# Mutational analysis of an antibody Fv designed against a Roadblock/LC7 domain protein

The starting design was an antibody Fv modelled against a Roadblock/LC7 domain protein from Thermaceae, where it lay across a loop and a neighbouring helix. All structures and changes in binding were computed, not determined experimentally.

Target sequence: MKHELDRILQTLCQALPEATGAVVASSEGLVVASYPEDLEPTRVAVMAALAHELGQRVASTLSQGNFHEATVCGEQGCVSLYSIDGGVLLAVQLPAGVNLGLVHLEARSSAYRIRQALRPSSPGF

Starting design: VH: QVQLVQSGAEVKKPGASVKVSCKASGYTFTSLEISWVRQAPGQGIEWMGWIILITGTTNYAQKVQGRVTMTTDRSTSTAYMDLRSLRSDDTAVYYCARLELTVTLDDISLNPLAVWGQGTTVTVSS VL: DVVMTQSPLSLPVTLGQPASISCRSSQSLYDDFFGNQLNWFQQRPGQSPRRLIYKVSKRASGVPDRFSGSGSGTDFTLKISRVEAEDVGFYYCMQSKKYPLTFGGGTKVEIK

Backbone model:
């Protein structure tokens, strides 16, 4: 399981060479998987959980449904956050000036693959 | 919130194995980290390892490395700790406990043993 | 491994009087993201441990305000301002900065 997630994150970062890291985290902030190997993923996971909680509150309060994704940008870069069904999140670290459209495309594809890898033997849905 | 209910007391001979269960009520599919700790009679508390339920990823304390296997069953929301090659000094109360992260604007705190099961007494005697 | 040293090992107290338990770690428990990762647990006779204090001084839900924690780095203290009969039991500090998680040896609080 963890090795499959690591492979998915590696592929994502290969498709997005500007990305400085990627983390799969629980909505409570637990690191589930990360890439590259020298990334310090704990801060990313915890901040992703906080951003997800705020994002879910925004979406619920404004009647937009369940949280899907958010991007938080500062002067030195962005972190893009994507919901993976069941309270698991994908966070992608990016430098300034990246093409966010390409990031969303690749990250949503990776989020789908991670969701499939994490599913128990579920007959549907 | 999450409550942890453990299996009942066990009496074992040296060299046998024991498997203790820890059922989480209120568990969701989201990642939950469960630690196992033990407390020998009249002694302190010793951490044995943790398991992440969603991936099955484990981290074992060096003292029990090679004798312990921690597993999960997602369909029943249950974590297991299997301790092999039992010795008399494995006599203890075994607890499961869950991680809690507090994530607020004012407080980011890691609490690995925030909620405890009721304990499972394992006695190893010849 | 981080070694946790508690004192005293036994603490007989008179009802209504204060109690103080010391905990020292072999390494700093300060983390620049999580702060000082020192926790206190209470174990009443015949019960499992329960969390009293986390992050040195923060009381867990349902813990009376007569319990307080202080300290930083390597030196930490749990205080009970007025000991009540229900406070009898064992108290343990635990560091959560590094795995393996390690506990102090415990302090037995008894009523004289």
């Amino acid at each position: 399981m963890k090795h499959e997630l690591d492979r998915i994150l590696q592929t994502l970062c290969q498709a997005l060479p500007e990305a400085t890291g990627a983390v799969v985290a629980s909505s409570e902030g637990l690191v589930v998987a990360s890439y590259p190997e020298d990334l310090e993923p704990t801060r990313v996971a915890v901040m992703a959980a906080l951003a997800h909680e705020l994002g879910q509150r925004v979406a619920s309060t404004l009647s937009q449904g369940n949280f899907h994704e958010a991007t938080v940008c500062g002067e030195q870069g962005c972190v893009s956050l994507y919901s993976i069904d069941g309270g698991v999140l994908l966070a992608v670290q990016l430098p300034a000036g990246v093409n966010l459209g390409l990031v969303h495309l690749e990250a949503r594809s990776s989020a789908y693959r991670i969701r499939q890898a994490l599913r128990p033997s579920s007959p549907g849905f | 919130q999450v409550q942890l209910v453990q299996s009942g007391a066990e009496v074992k001979k040296p060299g046998a194995s024991v498997k203790v269960s820890c059922k989480a009520s209120g568990y969701t599919f989201t990642s939950l980290e469960i630690s196992w700790v033990r407390q020998a009679p009249g002694q302190g508390i010793e951490w044995m390892g943790w398991i992440i339920l969603i991936t099955g990823t484990t981290n074992y304390a060096q003292k029990v490395q090679g004798r312990v296997t921690m597993t999960t069953d997602r369909s029943t929301s249950t974590a297991y700790m299997d301790l092999r090659s039992l010795r008399s000094d494995d006599t203890a109360v075994y607890y499961c406990a869950r991680l809690e992260l507090t994530v607020t604007l004012d407080d980011i705190s890691l609490n690995p043993l925030a909620v405890w099961g009721q304990g499972t007494t394992v006695t190893v005697s010849s | 491994d981080v070694v946790m040293t508690q004192s005293p090992l036994s603490l007989p107290v008179t009802l209504g009087q204060p109690a103080s338990i010391s905990c020292r770690s072999s390494q700093s428990l300060y983390d620049d993201f999580f702060g000082n990762q020192l926790n206190w647990f209470q174990q009443r006779p015949g019960q499992s441990p329960r969390r009293l204090i986390y992050k040195v001084s923060k009381r867990a839900s349902g813990v009376p305000d007569r319990f307080s924690g202080s300290g930083s780095g390597t030196d930490f203290t749990l205080k009970i301002s007025r000991v009540e009969a229900e406070d009898v039991g064992f108290y343990y500090c635990m560091q959560s900065k590094k795995y393996p998680l390690t506990f102090g040896g415990g302090t037995k609080v008894e009523i004289k």

Numbering is sequential along each chain. Binder residues are labelled VH or VL, and unlabelled residues belong to the target.

At the target loop, VH Arg98 formed a salt bridge with Glu28, VH Leu101 rested on Gly29, and VH Ile52 met Leu30. Nearby, VH Ile54 lay against Val32 and Leu118. CDR-H3 and VL Phe33 and Phe34 covered the helix around Val46, Met47 and Leu50, while VL Asp32 paired with Arg43.

## Mutant 1

VH Glu33Ile, Thr57Glu and Ile108Val, with VL Phe33Lys, were predicted to be strongly deleterious. The mutant could not be placed reliably on the target. In the parent, VL Phe33 of CDR-L1 covered Arg43, Val46 and Met47, so lysine may have brought an unfavourable positive charge to a hydrophobic patch beside an arginine.

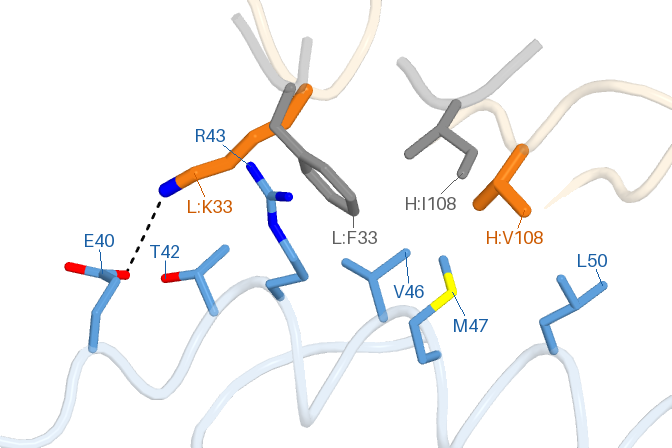
VL Phe33Lys and VH Ile108Val near target Arg43, Val46 and Met47, with old side chains in gray, new ones in orange and target residues in blue. Dashes in these pictures mark polar contacts in a single prediction; only those that persist from model to model count as bonds in the text.

## Mutant 2

Pairing VH Leu99Phe in CDR-H3 with VL Asp32Gly in CDR-L1 was predicted to be strongly deleterious. No dependable binding geometry emerged. VH Leu99 had only grazed Leu30, whereas VL Asp32 had supplied the salt bridge to Arg43, making the loss of that carboxylate a plausible contributor.

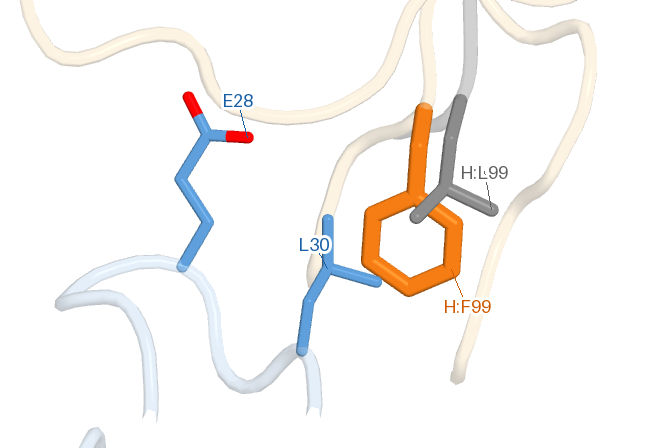
VH Leu99Phe beside target Glu28 and Leu30.

## Mutant 3

The CDR-H3 mutations VH Leu99Met and Ile108Trp were predicted to be strongly deleterious. The original side chains had lain near Leu30 and against Val46, respectively. Both replacements were hydrophobic, and the modelled complex was too uncertain to explain the decline.

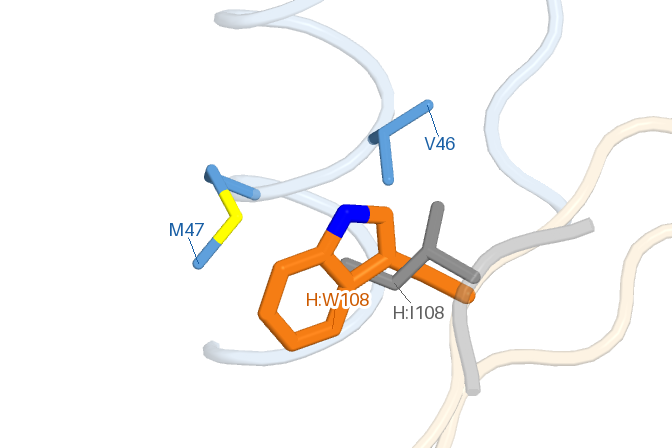
VH Ile108Trp beside target Val46 and Met47.

## Mutant 4

VH Ser31Thr, Thr55Val and Leu99Arg were together predicted to be beneficial, and this mutant became the parent. VH Arg99 packed against Leu30 and hydrogen-bonded to the Gly29 backbone, a dual role suited to arginine's aliphatic stem and polar tip. In CDR-H1, VH Thr31 reached Gly87, while the more hydrophobic VH Val55 of CDR-H2 kept Met1 and added Val32. These gains apparently outweighed lost CDR-H3 packing at Gly29 and Val46, although no single mutation could be credited.

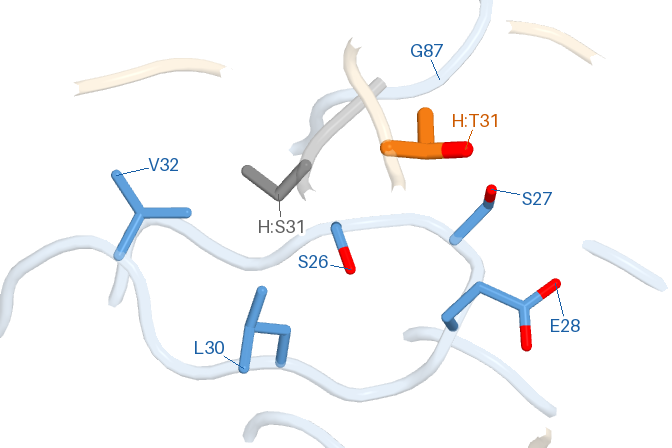
VH Ser31Thr among target Ser26, Glu28, Leu30 and Gly87.

## Mutant 5

A strongly deleterious effect was predicted for VH Ile52Phe in CDR-H2 with VH Leu101Ile in CDR-H3. The phenylalanine covered Leu30 and Val32, but VH Ile54 lost Val32 and Val88, and VH Arg99 lost Leu30, suggesting that the ring displaced its neighbours. VH Ile101 lay along the target loop without the backbone hydrogen bond that leucine had made to Glu28.

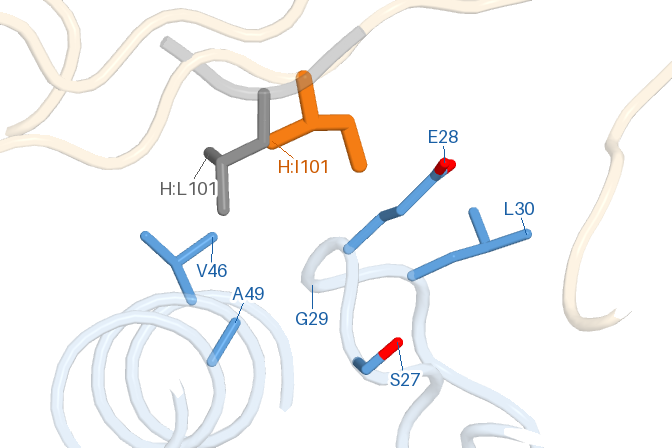
VH Leu101Ile alongside target Glu28, Gly29 and Leu30.

## Mutant 6

The combination of VH Ile54Leu, Arg99Asn and Pro112Tyr with VL Phe34Leu was predicted to be strongly deleterious. Its position on the target was uncertain. Asparagine may have been too short to replace arginine at Gly29 and Leu30, and leucine may have covered Thr42 and Val46 less well than VL Phe34. VH Pro112 had made no consistent contact.

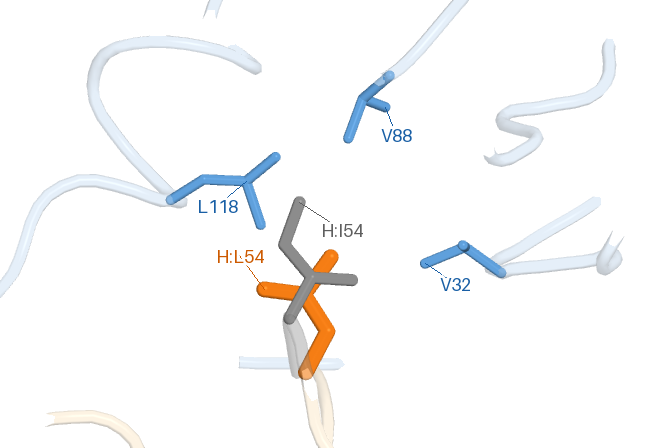
VH Ile54Leu near target Val32, Val88 and Leu118.

## Mutant 7

Two reversions, VH Thr31Ser and Arg99Leu, combined with VH Leu101Phe, were predicted to be deleterious. The new ring spanned Glu28, Gly29, Leu30 and Val46. However, the reversions removed the Gly87 packing and the hydrogen bond to Gly29, for which the broader aromatic contact apparently did not compensate.

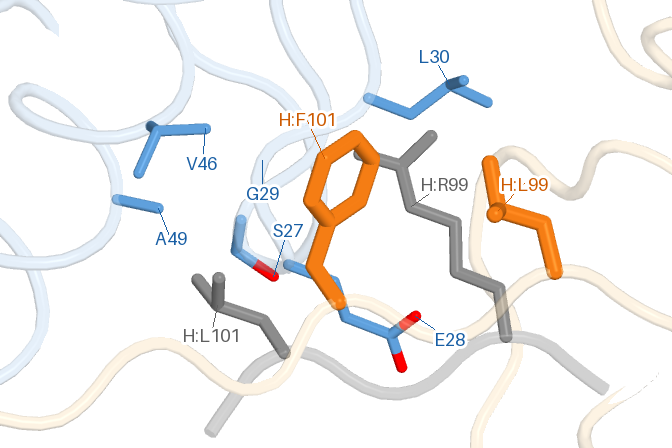
VH Leu101Phe and Arg99Leu with target Glu28, Gly29, Leu30 and Val46.

## Mutant 8

VH Tyr27His, Leu101Lys and Val103Glu were predicted to be deleterious. In CDR-H3, VH Lys101 gained a salt bridge to Glu53 and a hydrogen bond to the Ser27 backbone. Against this, histidine in CDR-H1 lost the tyrosine's hydrogen bond to Glu28, and VH Glu103 gave up most of the valine's contact with Leu50, probably a poor partner for a carboxylate.

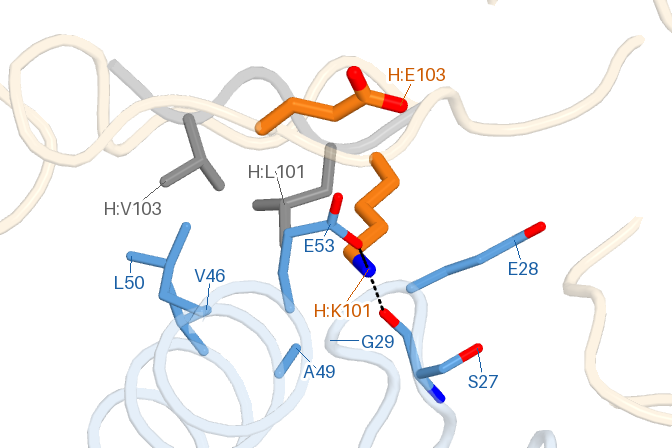
VH Leu101Lys and Val103Glu near target Ser27, Glu28, Leu50 and Glu53.

## Mutant 9

A beneficial effect was predicted for VH Leu32Ser with Ile108Trp, and both were carried forward. The indole covered Val46 and Met47, where the parent's isoleucine had engaged only Met47. VH Ser32 touched the target lightly, but its smaller size may have let CDR-H1 settle, since the backbone of VH Thr31 now hydrogen-bonded to Ser26. The same tryptophan had appeared in mutant 3, so its presence alone did not determine the outcome.

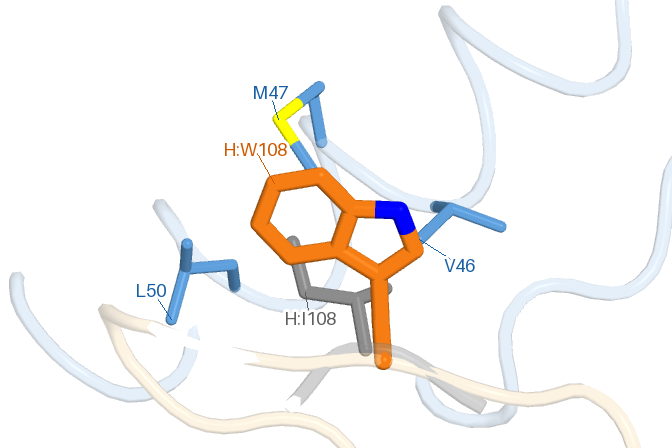
VH Ile108Trp with target Val46, Met47 and Leu50.

## Mutant 10

Introducing VH Thr31Ser, Ile54Leu, Leu101Phe and Trp108Tyr was predicted to be deleterious. Serine lost the Ser26 hydrogen bond and Gly87 packing, and the smaller VH Tyr108 no longer covered Met47. VH Phe101 added Gly29 and Ala49, while VH Arg99 lost its hold on Gly29 and Leu30, possibly through crowding. VH Leu54 retained the isoleucine's partners.

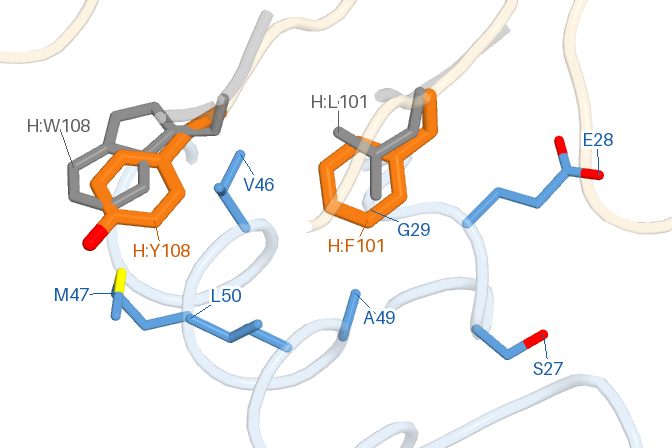
VH Leu101Phe and Trp108Tyr near target Gly29, Val46, Met47 and Ala49.

## Mutant 11

VH Thr28Val and Glu33Met in CDR-H1, with VH Arg98Lys and Glu100Asp in CDR-H3, were predicted to be beneficial, giving a new parent. VH Met33 packed against Leu30, a hydrophobic residue that glutamate had scarcely reached. VH Lys98 preserved the salt bridge to Glu28, which also gained hydrogen bonds from VH Thr31 and Ser32. VH Val28 and Asp100 made little or no contact, so any contribution from them was probably indirect.

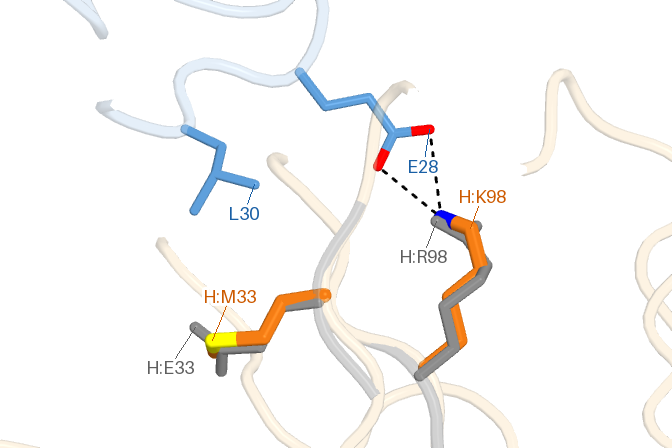
VH Arg98Lys and Glu33Met beside target Glu28 and Leu30.

## Mutant 12

VH Ile52His and Ile54Met with VL Asp32Leu were predicted to be deleterious. CDR-H2 gained contacts, with histidine hydrogen-bonding to the Val31 backbone and methionine extending to Val88. However, the Arg43 salt bridge disappeared, as did the bonds from VH Thr31 and Ser32 to Glu28. These polar losses may have dominated.

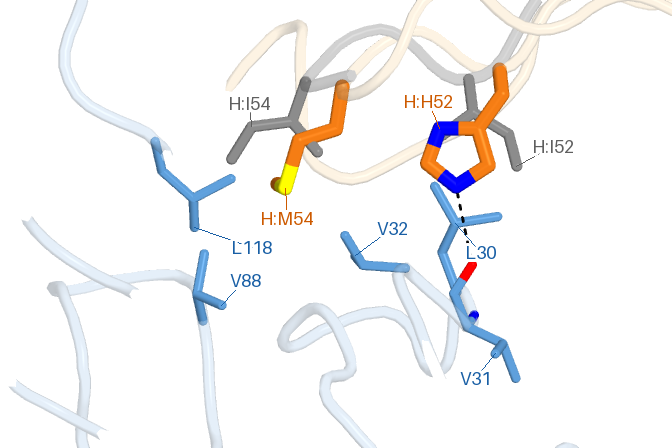
VH Ile54Met and Ile52His among target Leu30, Val31, Val32, Val88 and Leu118.

## Mutant 13

The mutant carrying VH Val55Leu, Thr57Ala and Thr104Arg was predicted to be deleterious. The mutated sites offered little explanation: in CDR-H2, leucine added Lys2 while alanine lost a marginal contact with it, and the CDR-H3 arginine merely brushed Leu50. The cost may have arisen in CDR-H1, where VH Thr31 lost its Glu28 bond and VH Met33 its Leu30 packing.

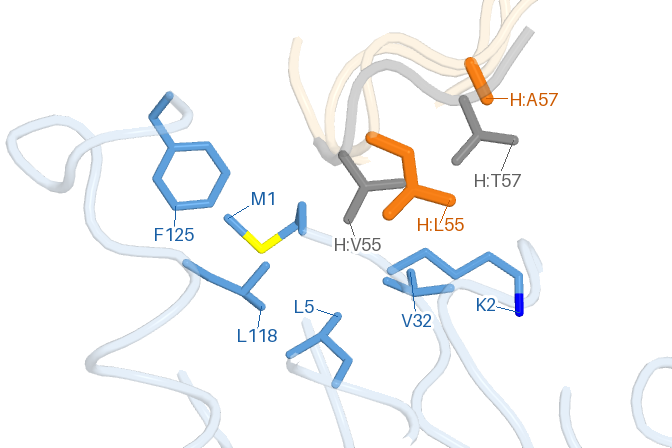
VH Val55Leu and Thr57Ala near target Met1, Lys2 and Val32.

## Mutant 14

Together, VH Tyr27Phe, Arg99Tyr and Asp100Ser and VL Phe33Leu were predicted to be strongly deleterious. Arginine had hydrogen-bonded to the backbone at Glu28 and Gly29, whereas tyrosine, a more limited donor, kept only Glu28. VL Leu33 lost Val46, so both the loop and the helix were probably held less well. VH positions 27 and 100 had been peripheral in the parent.

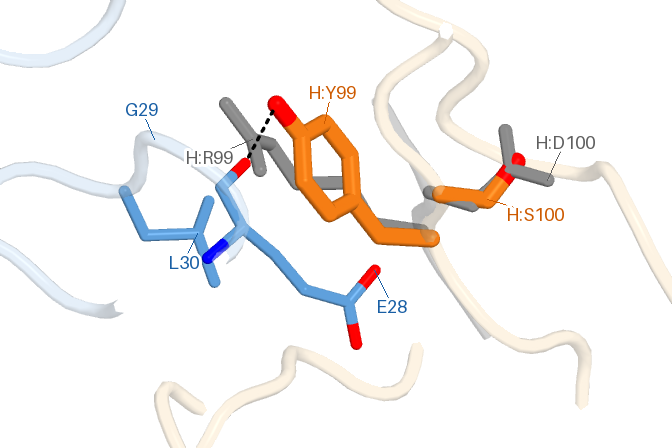
VH Arg99Tyr and Asp100Ser alongside target Glu28, Gly29 and Leu30.

## Mutant 15

A deleterious effect was predicted for VH Ile54Tyr, Arg99Tyr and Asp100Arg with VL Phe34Leu. VH Tyr54 hydrogen-bonded to Asp85 but left Val32, and VH Thr31 exchanged its Glu28 bond for bonding to Gly86. VH Tyr99 again lacked the Gly29 bond, and VL Leu34 withdrew from Val46. The new contacts around Asp85 seemingly did not replace those surrendered.

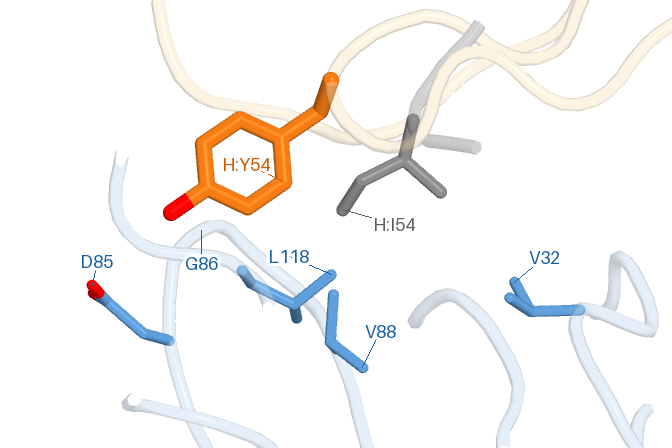
VH Ile54Tyr among target Val32, Asp85, Gly86, Val88 and Leu118.

## Mutant 16

VH Leu101Phe with VL Asp32Gly was predicted to be deleterious. Phenylalanine added Gly29 and Ala49 to the leucine's contacts, while glycine abolished the Arg43 salt bridge. With other contacts unchanged, the missing charge pair was the simplest explanation, although a cost from the larger ring could not be excluded.

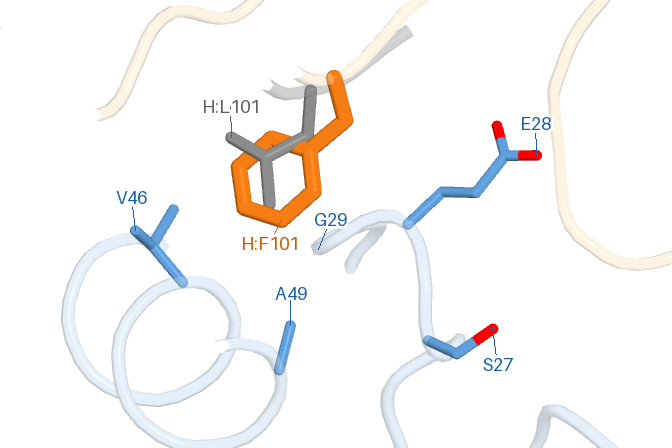
VH Leu101Phe with target Glu28, Gly29, Val46 and Ala49.

## Mutant 17

VH Thr31Ser, Met33Arg, Arg99Asn and Trp108Ile were predicted to be strongly deleterious. The short VH Asn99 made no hydrogen bond to the Glu28 or Gly29 backbone, and VH Ile108 traded Val46 for Leu50. VH Ser31 lost the threonine's bond to Glu28. VH Arg33 still met Leu30, but probably at the cost of placing a charge against a hydrophobic surface.

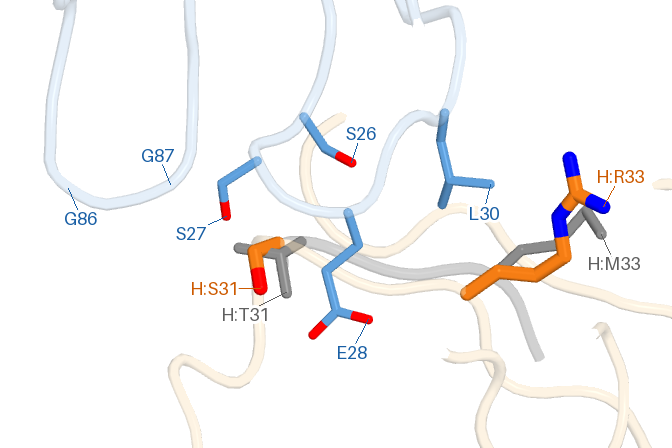
VH Thr31Ser and Met33Arg near target Ser26, Glu28, Leu30 and Gly87.

## Final design and target preferences

Mutant 11 was the best design overall, with predicted binding far better than that of the start and a confidently modelled interface. It accumulated the mutations of mutants 4, 9 and 11, all in VH.

Final design: VH: QVQLVQSGAEVKKPGASVKVSCKASGYVFTTSMISWVRQAPGQGIEWMGWIILIVGTTNYAQKVQGRVTMTTDRSTSTAYMDLRSLRSDDTAVYYCAKRDLTVTLDDWSLNPLAVWGQGTTVTVSS VL: DVVMTQSPLSLPVTLGQPASISCRSSQSLYDDFFGNQLNWFQQRPGQSPRRLIYKVSKRASGVPDRFSGSGSGTDFTLKISRVEAEDVGFYYCMQSKKYPLTFGGGTKVEIK

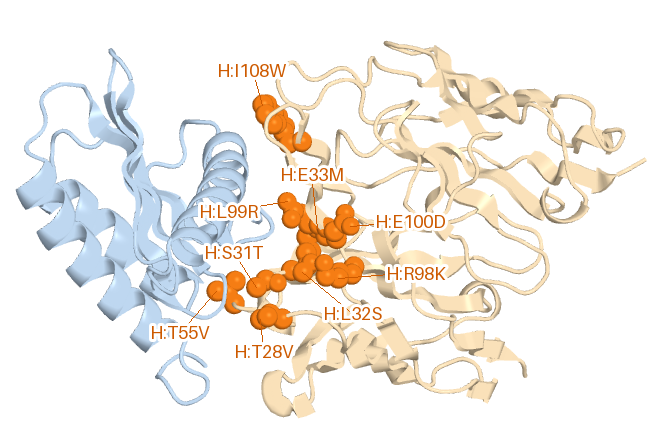
The final complex, with the target in pale blue, the binder in pale orange and side chains that differ from the start as orange spheres.

Because mutations always came in groups, individual preferences remained inferences. At the target loop, the predictions favoured surrounding Glu28 with a positive charge at VH 98 and small hydroxyl side chains at VH 31 (threonine) and VH 32 (serine). Arginine at VH 99 held the loop backbone, and every mutant that replaced it was predicted to be deleterious.

Beside this polar centre, they favoured medium-sized hydrophobic residues: VH Met33 and Ile52 on Leu30, VH Ile54 and Val55 on Val32, and VH Leu101 between loop and helix. On the helix, they favoured aromatic VH Trp108 and VL Phe33 and Phe34 around Val46, aliphatic VH Val103 and Leu105 on Leu50, and acidic VL Asp32 opposite Arg43.

The predictions argued against removing that salt bridge, shrinking those aromatics, placing charges on hydrophobic patches, or introducing rings at VH 52, 54 or 101, where added contacts repeatedly came alongside the loss of established ones.